The target is the hydrogenase nickel incorporation protein HypA/HybF from Bacillota.

Target sequence: MHDTHLIEKIYQSIVTLCKQNSIVKINEINIEVDEGSHIDGPHLLSHLKDRDSEMFGDWTVINVERKPYAKLTAVIKSIDGDGCE

Starting nanobody binder, numbered sequentially along the chain: EVQLLESGGGEVQPGGSLRLSCAASGFTFSNYVMSWYRQAPGKQREWVSTIYDAANIFYAESVKGRFTISRDNAKNTLYLQMSSLRAEDTAVYYCAADKADIAIIIPPPDSFQDYWGQGTLVTVKP

Backbone model:
Amino acid sequence: MHDTHLIEKIYQSIVTLCKQNSIVKINEINIEVDEGSHIDGPHLLSHLKDRDSEMFGDWTVINVERKPYAKLTAVIKSIDGDGCE
Amino acid sequence: EVQLLESGGGEVQPGGSLRLSCAASGFTFSNYVMSWYRQAPGKQREWVSTIYDAANIFYAESVKGRFTISRDNAKNTLYLQMSSLRAEDTAVYYCAADKADIAIIIPPPDSFQDYWGQGTLVTVKP
């Protein structure tokens, strides 16, 4: 499924950004996807929770906006999360 | 043989400008998503900017409004116009290429890139 590859890349990019910024729990993500994408907030959150139930949970808000990008494109605009204690 | 060759680095005063170039060979340049990364001494390499085409241009927040990425597919060349340079822009700048046949994620992790240049040093004086 085309969305599976993009979702995996989204997850890996989020993990990389969180490691670089010492974020361990995500409260909000703002993401843009191409106009042909089937990705929406609930669908993406479900997949992310399956991969990492400590970083993502029912508290996580994922806002998805569509933009005239190339096919199979996602842009992480911002991440708001909690650091290590 | 694939080559990515950066040039245009050097020393510049704060507030100054530089234009970096990356000459590409050995692959079909227009089929690749092209990116700039930079690495300051002792720091992790960080993403700077990515271009696929005129409608798909992306920047790290730290460089928005100051840096402009462009490409010339006829010349197989990627560019980075840097202006309003600051001391924190001091780094080795790397050109990277990722084939655009699966998916594009912004920011792209380092591990996604197929080819890397050797880097060009930009020093912004204190």
């Amino acid at each position: 499924m085309h969305d599976t590859h993009l979702i995996e890349k989204i997850y890996q990019s989020i993990v990389t950004l969180c490691k670089q910024n010492s974020i361990v729990k995500i409260n909000e993500i703002n993401i843009e996807v191409d106009e042909g994408s089937h990705i929406d907030g609930p669908h993406l959150l479900s997949h992310l929770k399956d991969r990492d139930s400590e970083m993502f949970g029912d508290w996580t808000v994922i806002n998805v906006e569509r933009k005239p990008y190339a096919k199979l494109t996602a842009v992480i605009k911002s991440i708001d999360g909690d650091g290590c204690e | 043989e694939v080559q990515l060759l950066e040039s245009g680095g050097g020393e510049v005063q704060p507030g100054g400008s530089l234009r970096l170039s990356c000459a590409a060979s050995g692959f079909t340049f227009s089929n690749y998503v092209m990116s700039w990364y930079r690495q300051a001494p002792g720091k992790q390499r960080e993403w700077v900017s990515t271009i696929y085409d005129a409608a798909n241009i992306f920047y790290a927040e730290s460089v928005k409004g100051r840096f402009t990425i462009s490409r010339d597919n006829a010349k197989n060349t990627l560019y980075l116009q840097m202006s309003s340079l600051r001391a924190e822009d001091t780094a080795v700048y790397y050109c990277a290429a990722d084939k655009a046949d699966i998916a594009i994620i912004i920011p792209p992790p380092d591990s996604f890139q197929d080819y890397w240049g050797q880097g060009t040093l930009v020093t912004v004086k204190p």

Every structure and every gain or loss in binding described here is a computed prediction, and none has been checked by measurement.

With proline in place of Ile104, phenylalanine in place of Ile105 and threonine in place of Ile106, does the nanobody bind more tightly than the starting design? No, far less tightly, by prediction. In the starting CDR3 loop, Ile104 and Ile106 pair like a β-strand with the backbone of target Leu72, Ala74 and Ile76, while Ile105 rests against target Lys9. The variant cannot be placed reliably on the target. Proline lacks the amide hydrogen that such pairing uses, but the three replacements cannot be judged separately here. The starting design remains the incumbent, the best so far.

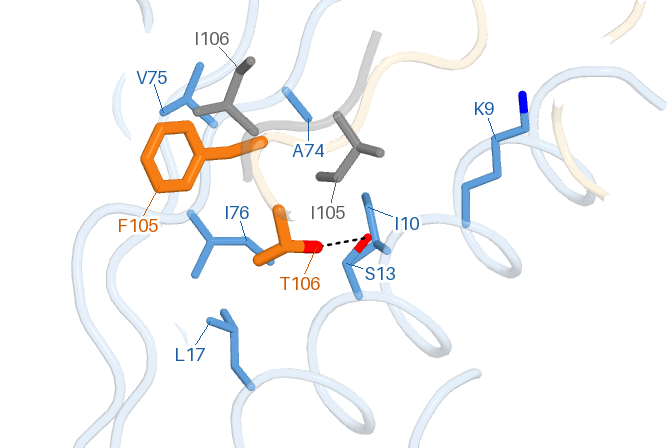
Phenylalanine in place of Ile105 and threonine in place of Ile106, with old side chains gray, new ones orange and target residues, including Lys9, Val75 and Ile76, blue. Dashes in these pictures mark polar contacts in a single prediction; the description keeps to bonds found in a majority of the models.

Taken alone, does threonine in place of Ile106 make a stronger binder, a weaker binder or no change? A much weaker binder is predicted. Ile106 lies against target Val75 while its backbone bonds to Ala74 and Ile76, and with threonine no dependable binding arrangement emerges. Threonine keeps the branched shape but is smaller and carries a hydroxyl, which probably suits the nonpolar valine poorly.

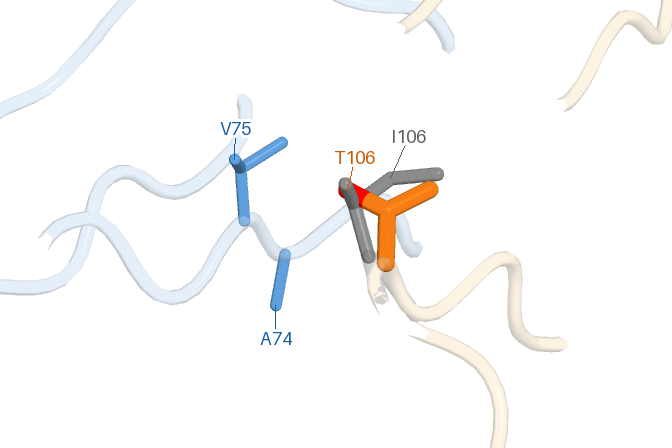
Threonine in place of Ile106, beside target Ala74 and Val75.

Is proline in place of Ile105 harmful or helpful? Very harmful, the prediction suggests. The isoleucine leans on Lys9 in the target's helix, whereas the proline variant has no trustworthy position on the target. Set between the strand-pairing residues, a proline ring may distort the backbone as well as shorten the side chain's reach.

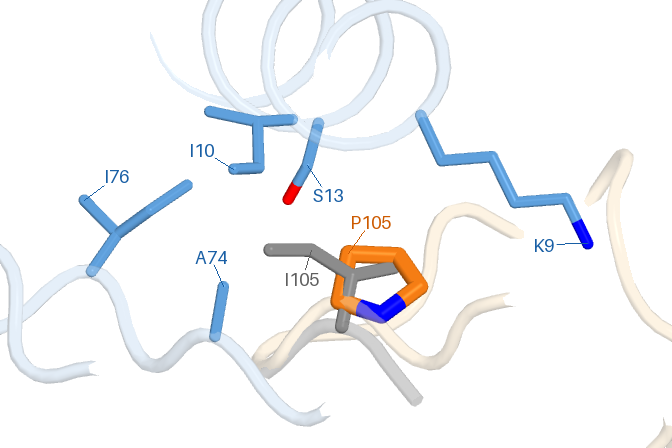
Proline in place of Ile105, near target Lys9, Ile10, Ser13 and Ile76.

Does leucine in place of Pro107 give tighter binding than the incumbent has? No, predicted binding is far looser. This CDR3 proline sits against target Leu17, and its backbone accepts a hydrogen bond from target Ser13. With leucine, the complex is too uncertain to read contacts from. Since leucine is also nonpolar, the loss hints that proline's compact shape or rigidity matters.

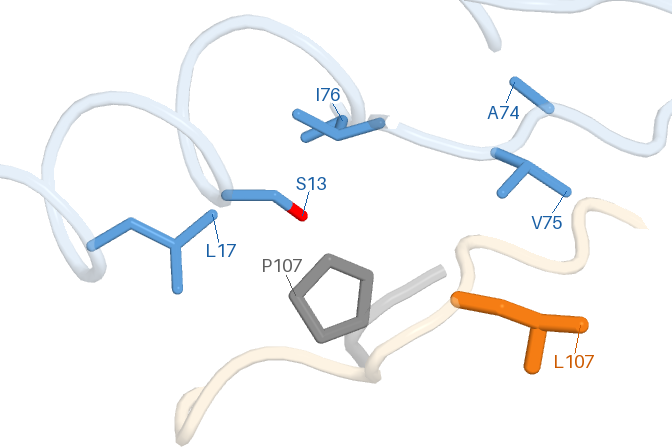
Leucine in place of Pro107, near target Ser13, Leu17 and Ile76.

Where do asparagine in place of Tyr52, leucine in place of Ile102 and proline in place of Ile105 together belong: stronger, weaker or unchanged? Weaker, as computed. In CDR2, Tyr52 rests on target Ala70, which the shorter asparagine only grazes. In CDR3, Leu102 keeps the contact with target His5 and Pro105 the one with Lys9, but Ile104 loses its packing against target Thr73. Pro105 can thus fit into a modelled complex in this company, though neither variant carrying it beats the incumbent.

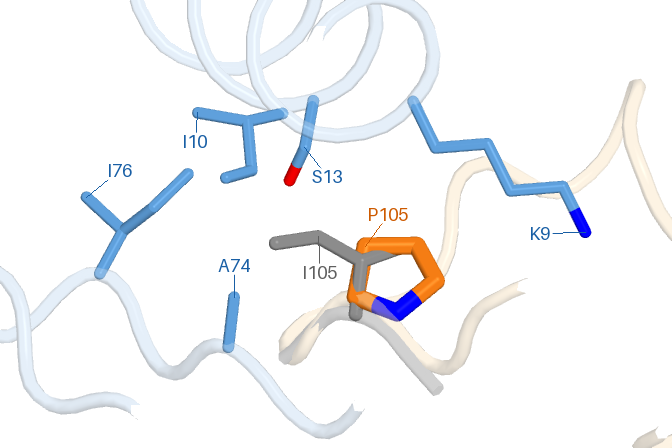
Proline in place of Ile105, one of this step's replacements, near target Lys9, Ile10 and Ser13.

Does serine in place of Pro107 hurt or help? It is predicted to hurt badly. Where proline meets target Ser13 and Leu17, the serine variant yields no reliable complex. A small polar residue offers little to Leu17 and frees the backbone, and either effect could contribute.

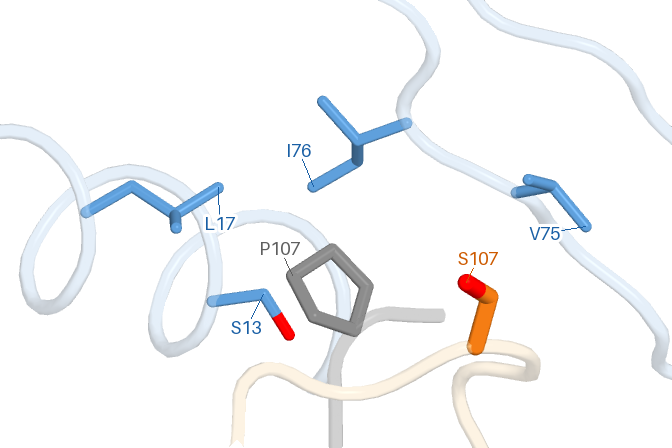
Serine in place of Pro107, with target Ser13, Leu17, Val75 and Ile76.

With glycine in place of Ala54, does the nanobody hold the target more tightly than the incumbent does? Yes, more tightly, according to the prediction. This CDR2 position makes no lasting contact with the target before or after, so contacts do not explain the gain. Glycine may let the loop turn more comfortably. The Gly54 design becomes the incumbent.

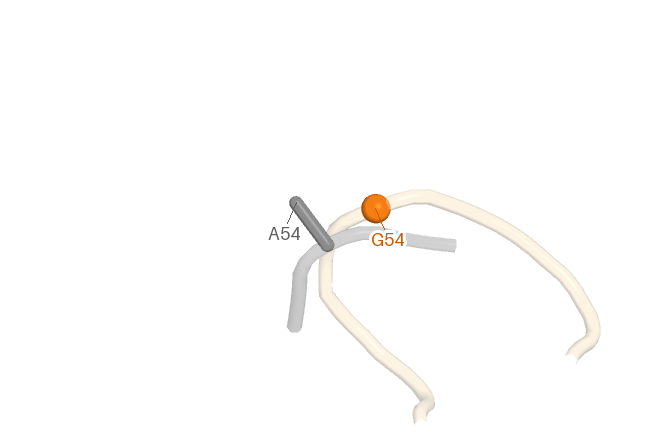
Glycine in place of Ala54, with no target residue near enough to draw.

Is the nanobody with proline in place of Ala103 a stronger binder, a weaker one or the same? A weaker one, in the model. Ala103, in CDR3, only brushes target Leu6, Lys9 and Leu72, while proline settles against all of them and His5 too. The fuller packing does not account for the loss, which might reflect strain in the loop. The incumbent keeps its alanine.

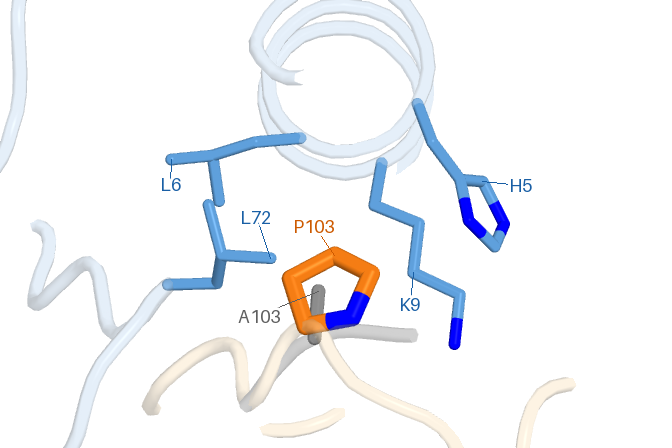
Proline in place of Ala103, among target His5, Leu6, Lys9 and Leu72.

Are tryptophan in place of Tyr52, phenylalanine in place of Ile106 and tyrosine in place of Phe112 jointly harmful or helpful? Severely harmful, by prediction. The original residues lie against target Ala70, against Val75, and against Lys9 and Gln12, respectively, and the variant finds no convincing fit. Every replacement adds bulk, so crowding is plausible, but none can be singled out.

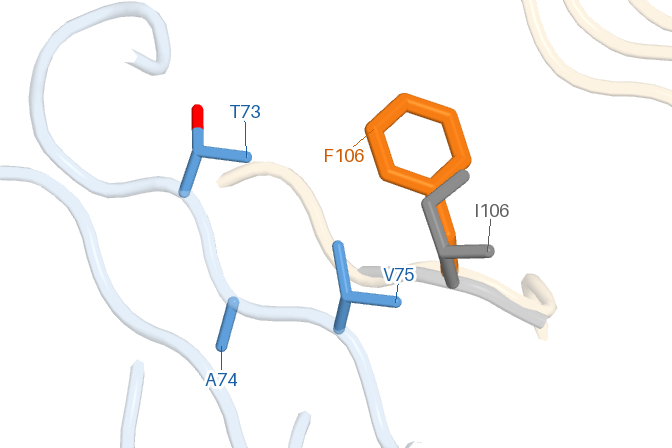
Phenylalanine in place of Ile106, beside target Thr73, Ala74 and Val75.

Do glutamine in place of Asp98, proline in place of Ala103 and alanine in place of Ser111 tighten binding relative to the incumbent? Yes, tighter binding is expected. Pro103 again turns alanine's glancing contacts into packing against target His5, Leu6, Lys9 and Leu72, and binder Ile105 gains contact with target Ser13. Positions 98 and 111, also in CDR3, have no persistent target contact in either form. Because proline alone is unfavorable, one or both of its companions seem to matter, perhaps by changing how the loop folds. All three join Gly54 in the new incumbent.

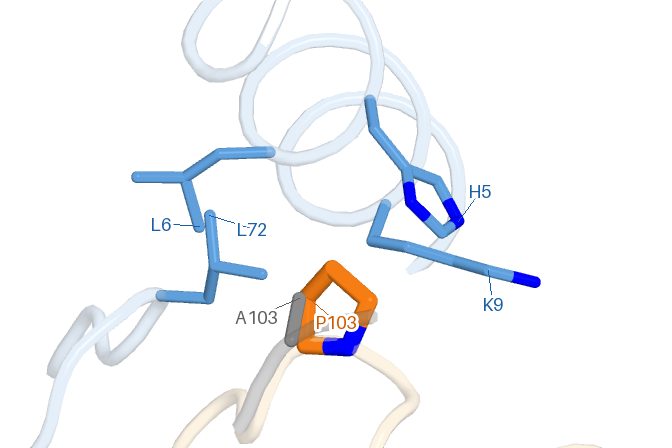
Proline in place of Ala103, one of this step's replacements, with target His5, Leu6, Lys9 and Leu72.

Which bin fits aspartate in place of Asn56 combined with valine in place of both Ile104 and Ile106: stronger, weaker or no change? Far weaker, as modelled. In CDR2, Asp56 retains the contact with target Tyr69 and the hydrogen bond to Ala70's backbone, but stops packing against Ala70. Both valines preserve the strand pairing, and Val106 still meets target Val75, but Val104 loses Thr73. Backbone bonds alone appear insufficient, although the shorter side chains and the new charge cannot be separated as causes.

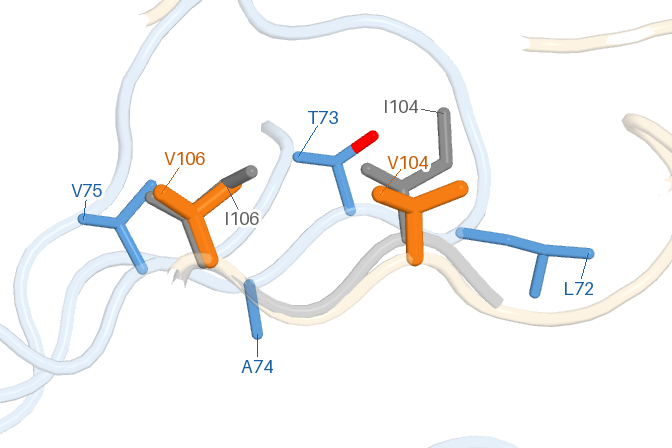
Valine in place of Ile104 and of Ile106, along target Leu72, Thr73, Ala74 and Val75.

Is alanine in place of Pro107 a help or a harm? A large harm, the computation indicates. No credible bound arrangement remains in which to check proline's contacts with target Ser13 and Leu17. Alanine, serine and leucine differ in size and polarity yet fare alike, which points to the proline ring itself.

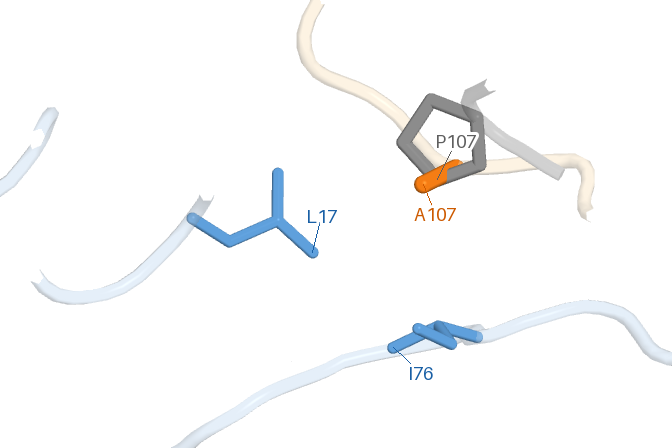
Alanine in place of Pro107, near target Leu17 and Ile76.

Does the variant with glycine in place of Ala55 bind more tightly than the incumbent? No, it is predicted to bind less tightly. Neither residue holds a contact with the target, but other parts of the binder adjust: Tyr52 gains a hydrogen bond to target Thr73, while Asn56 loses its packing against Ala70 and Ile104 against Thr73. Another glycine beside Gly54 may leave CDR2 too loose.

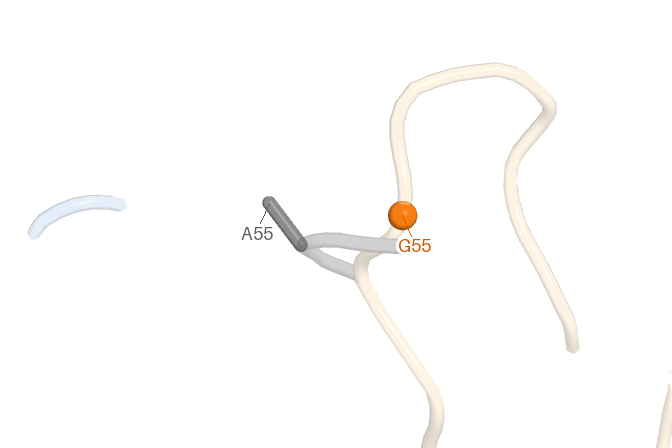
Glycine in place of Ala55, with no target residue close enough to show.

Would leucine in place of Ile105 count as stronger, weaker or unchanged? Much weaker, by prediction. In the incumbent, Ile105 nestles among Lys9, Ile10 and Ser13 of the target's helix and Ile76 of its strand. Leucine keeps the helix contacts but misses Ile76, and binder Pro103 comes away from target Leu72. The two side chains are equal in size, so the position of the branch probably governs the fit between helix and strand.

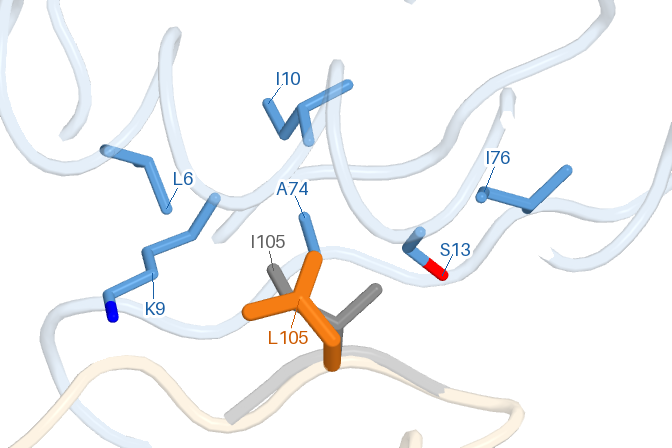
Leucine in place of Ile105, among target Lys9, Ile10, Ser13 and Ile76.

Is glutamate in place of Ile104 harmful or helpful? Strongly harmful, as computed. The backbone bonds to target Leu72 and Ala74 survive, but the side chain no longer rests on Thr73. The nanobody shifts on the target, with Tyr52 losing its packing against Ala70 and Asn56 against both Tyr69 and Ala70. A flexible, charged side chain seems a poor substitute for a branched nonpolar one that favors strand geometry.

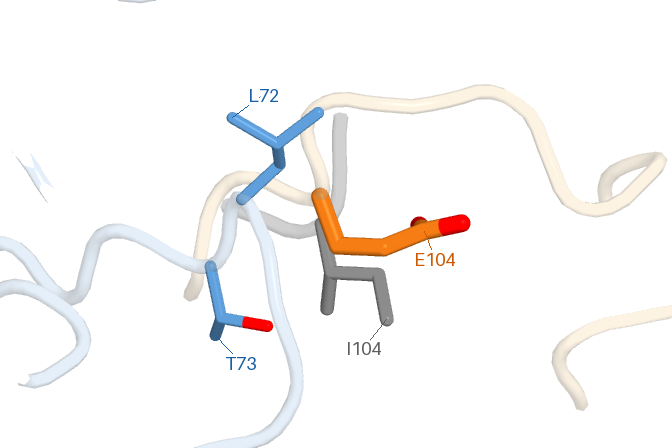
Glutamate in place of Ile104, beside target Leu72 and Thr73.

With serine in place of Ile102, is binding tighter than the incumbent's? Yes, tighter in the prediction. Ile102, which lies against target His5 in the starting design, only skims Lys9 in the incumbent, and serine makes similarly faint contact with His5. These contacts explain little. A small polar residue may simply suit a position where a greasy one is poorly buried. Ser102 is kept.

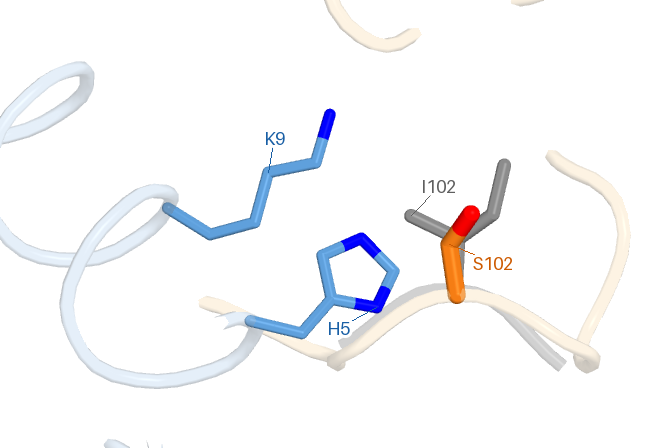
Serine in place of Ile102, near target His5 and Lys9.

The best design overall carries Gly54, Gln98, Ser102, Pro103 and Ala111, and it is predicted to bind far better than the starting nanobody, with a confidently modelled interface.

Final sequence: EVQLLESGGGEVQPGGSLRLSCAASGFTFSNYVMSWYRQAPGKQREWVSTIYDGANIFYAESVKGRFTISRDNAKNTLYLQMSSLRAEDTAVYYCAAQKADSPIIIPPPDAFQDYWGQGTLVTVKP

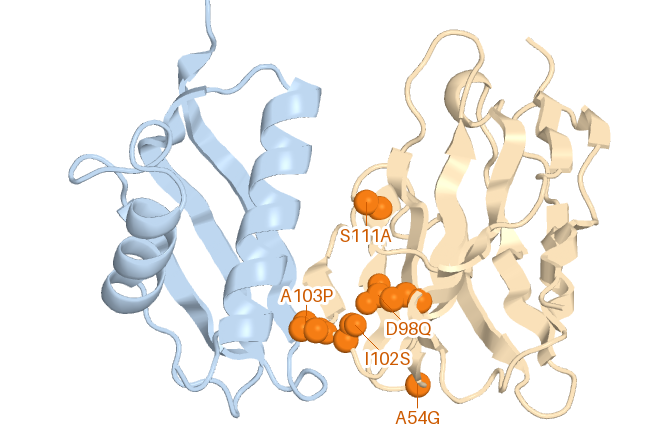
The whole final complex, with the target pale blue, the binder pale orange and the side chains that differ from the start as orange spheres.

The predictions favor a binder whose CDR3 runs alongside the target's strand, pairing with the backbone of Leu72, Ala74 and Ile76. They favor isoleucine throughout binder positions 104 to 106: Ile104 against target Thr73, Ile105 against the helix at Lys9, Ile10 and Ser13, and Ile106 against Val75. Position 107 is best left as proline, meeting target Ser13 and Leu17.

Around this core, binder Pro109 and Phe112 cover more of the helix, while the aromatic Tyr52 and Phe58 and the neutral hydrogen-bonding Asn56 engage target Tyr69, Ala70 and Val75, though no step tests these positions singly. The predicted gains lie at the margins: glycine at 54, serine at 102, and proline at 103 when accompanied by Gln98 and Ala111.

The predictions argue against glutamate at 104, proline or leucine at 105, threonine at 106, loss of the ring at 107 and a further glycine at 55. Even a conservative replacement in the core can be costly, and added contact alone does not ensure better predicted binding.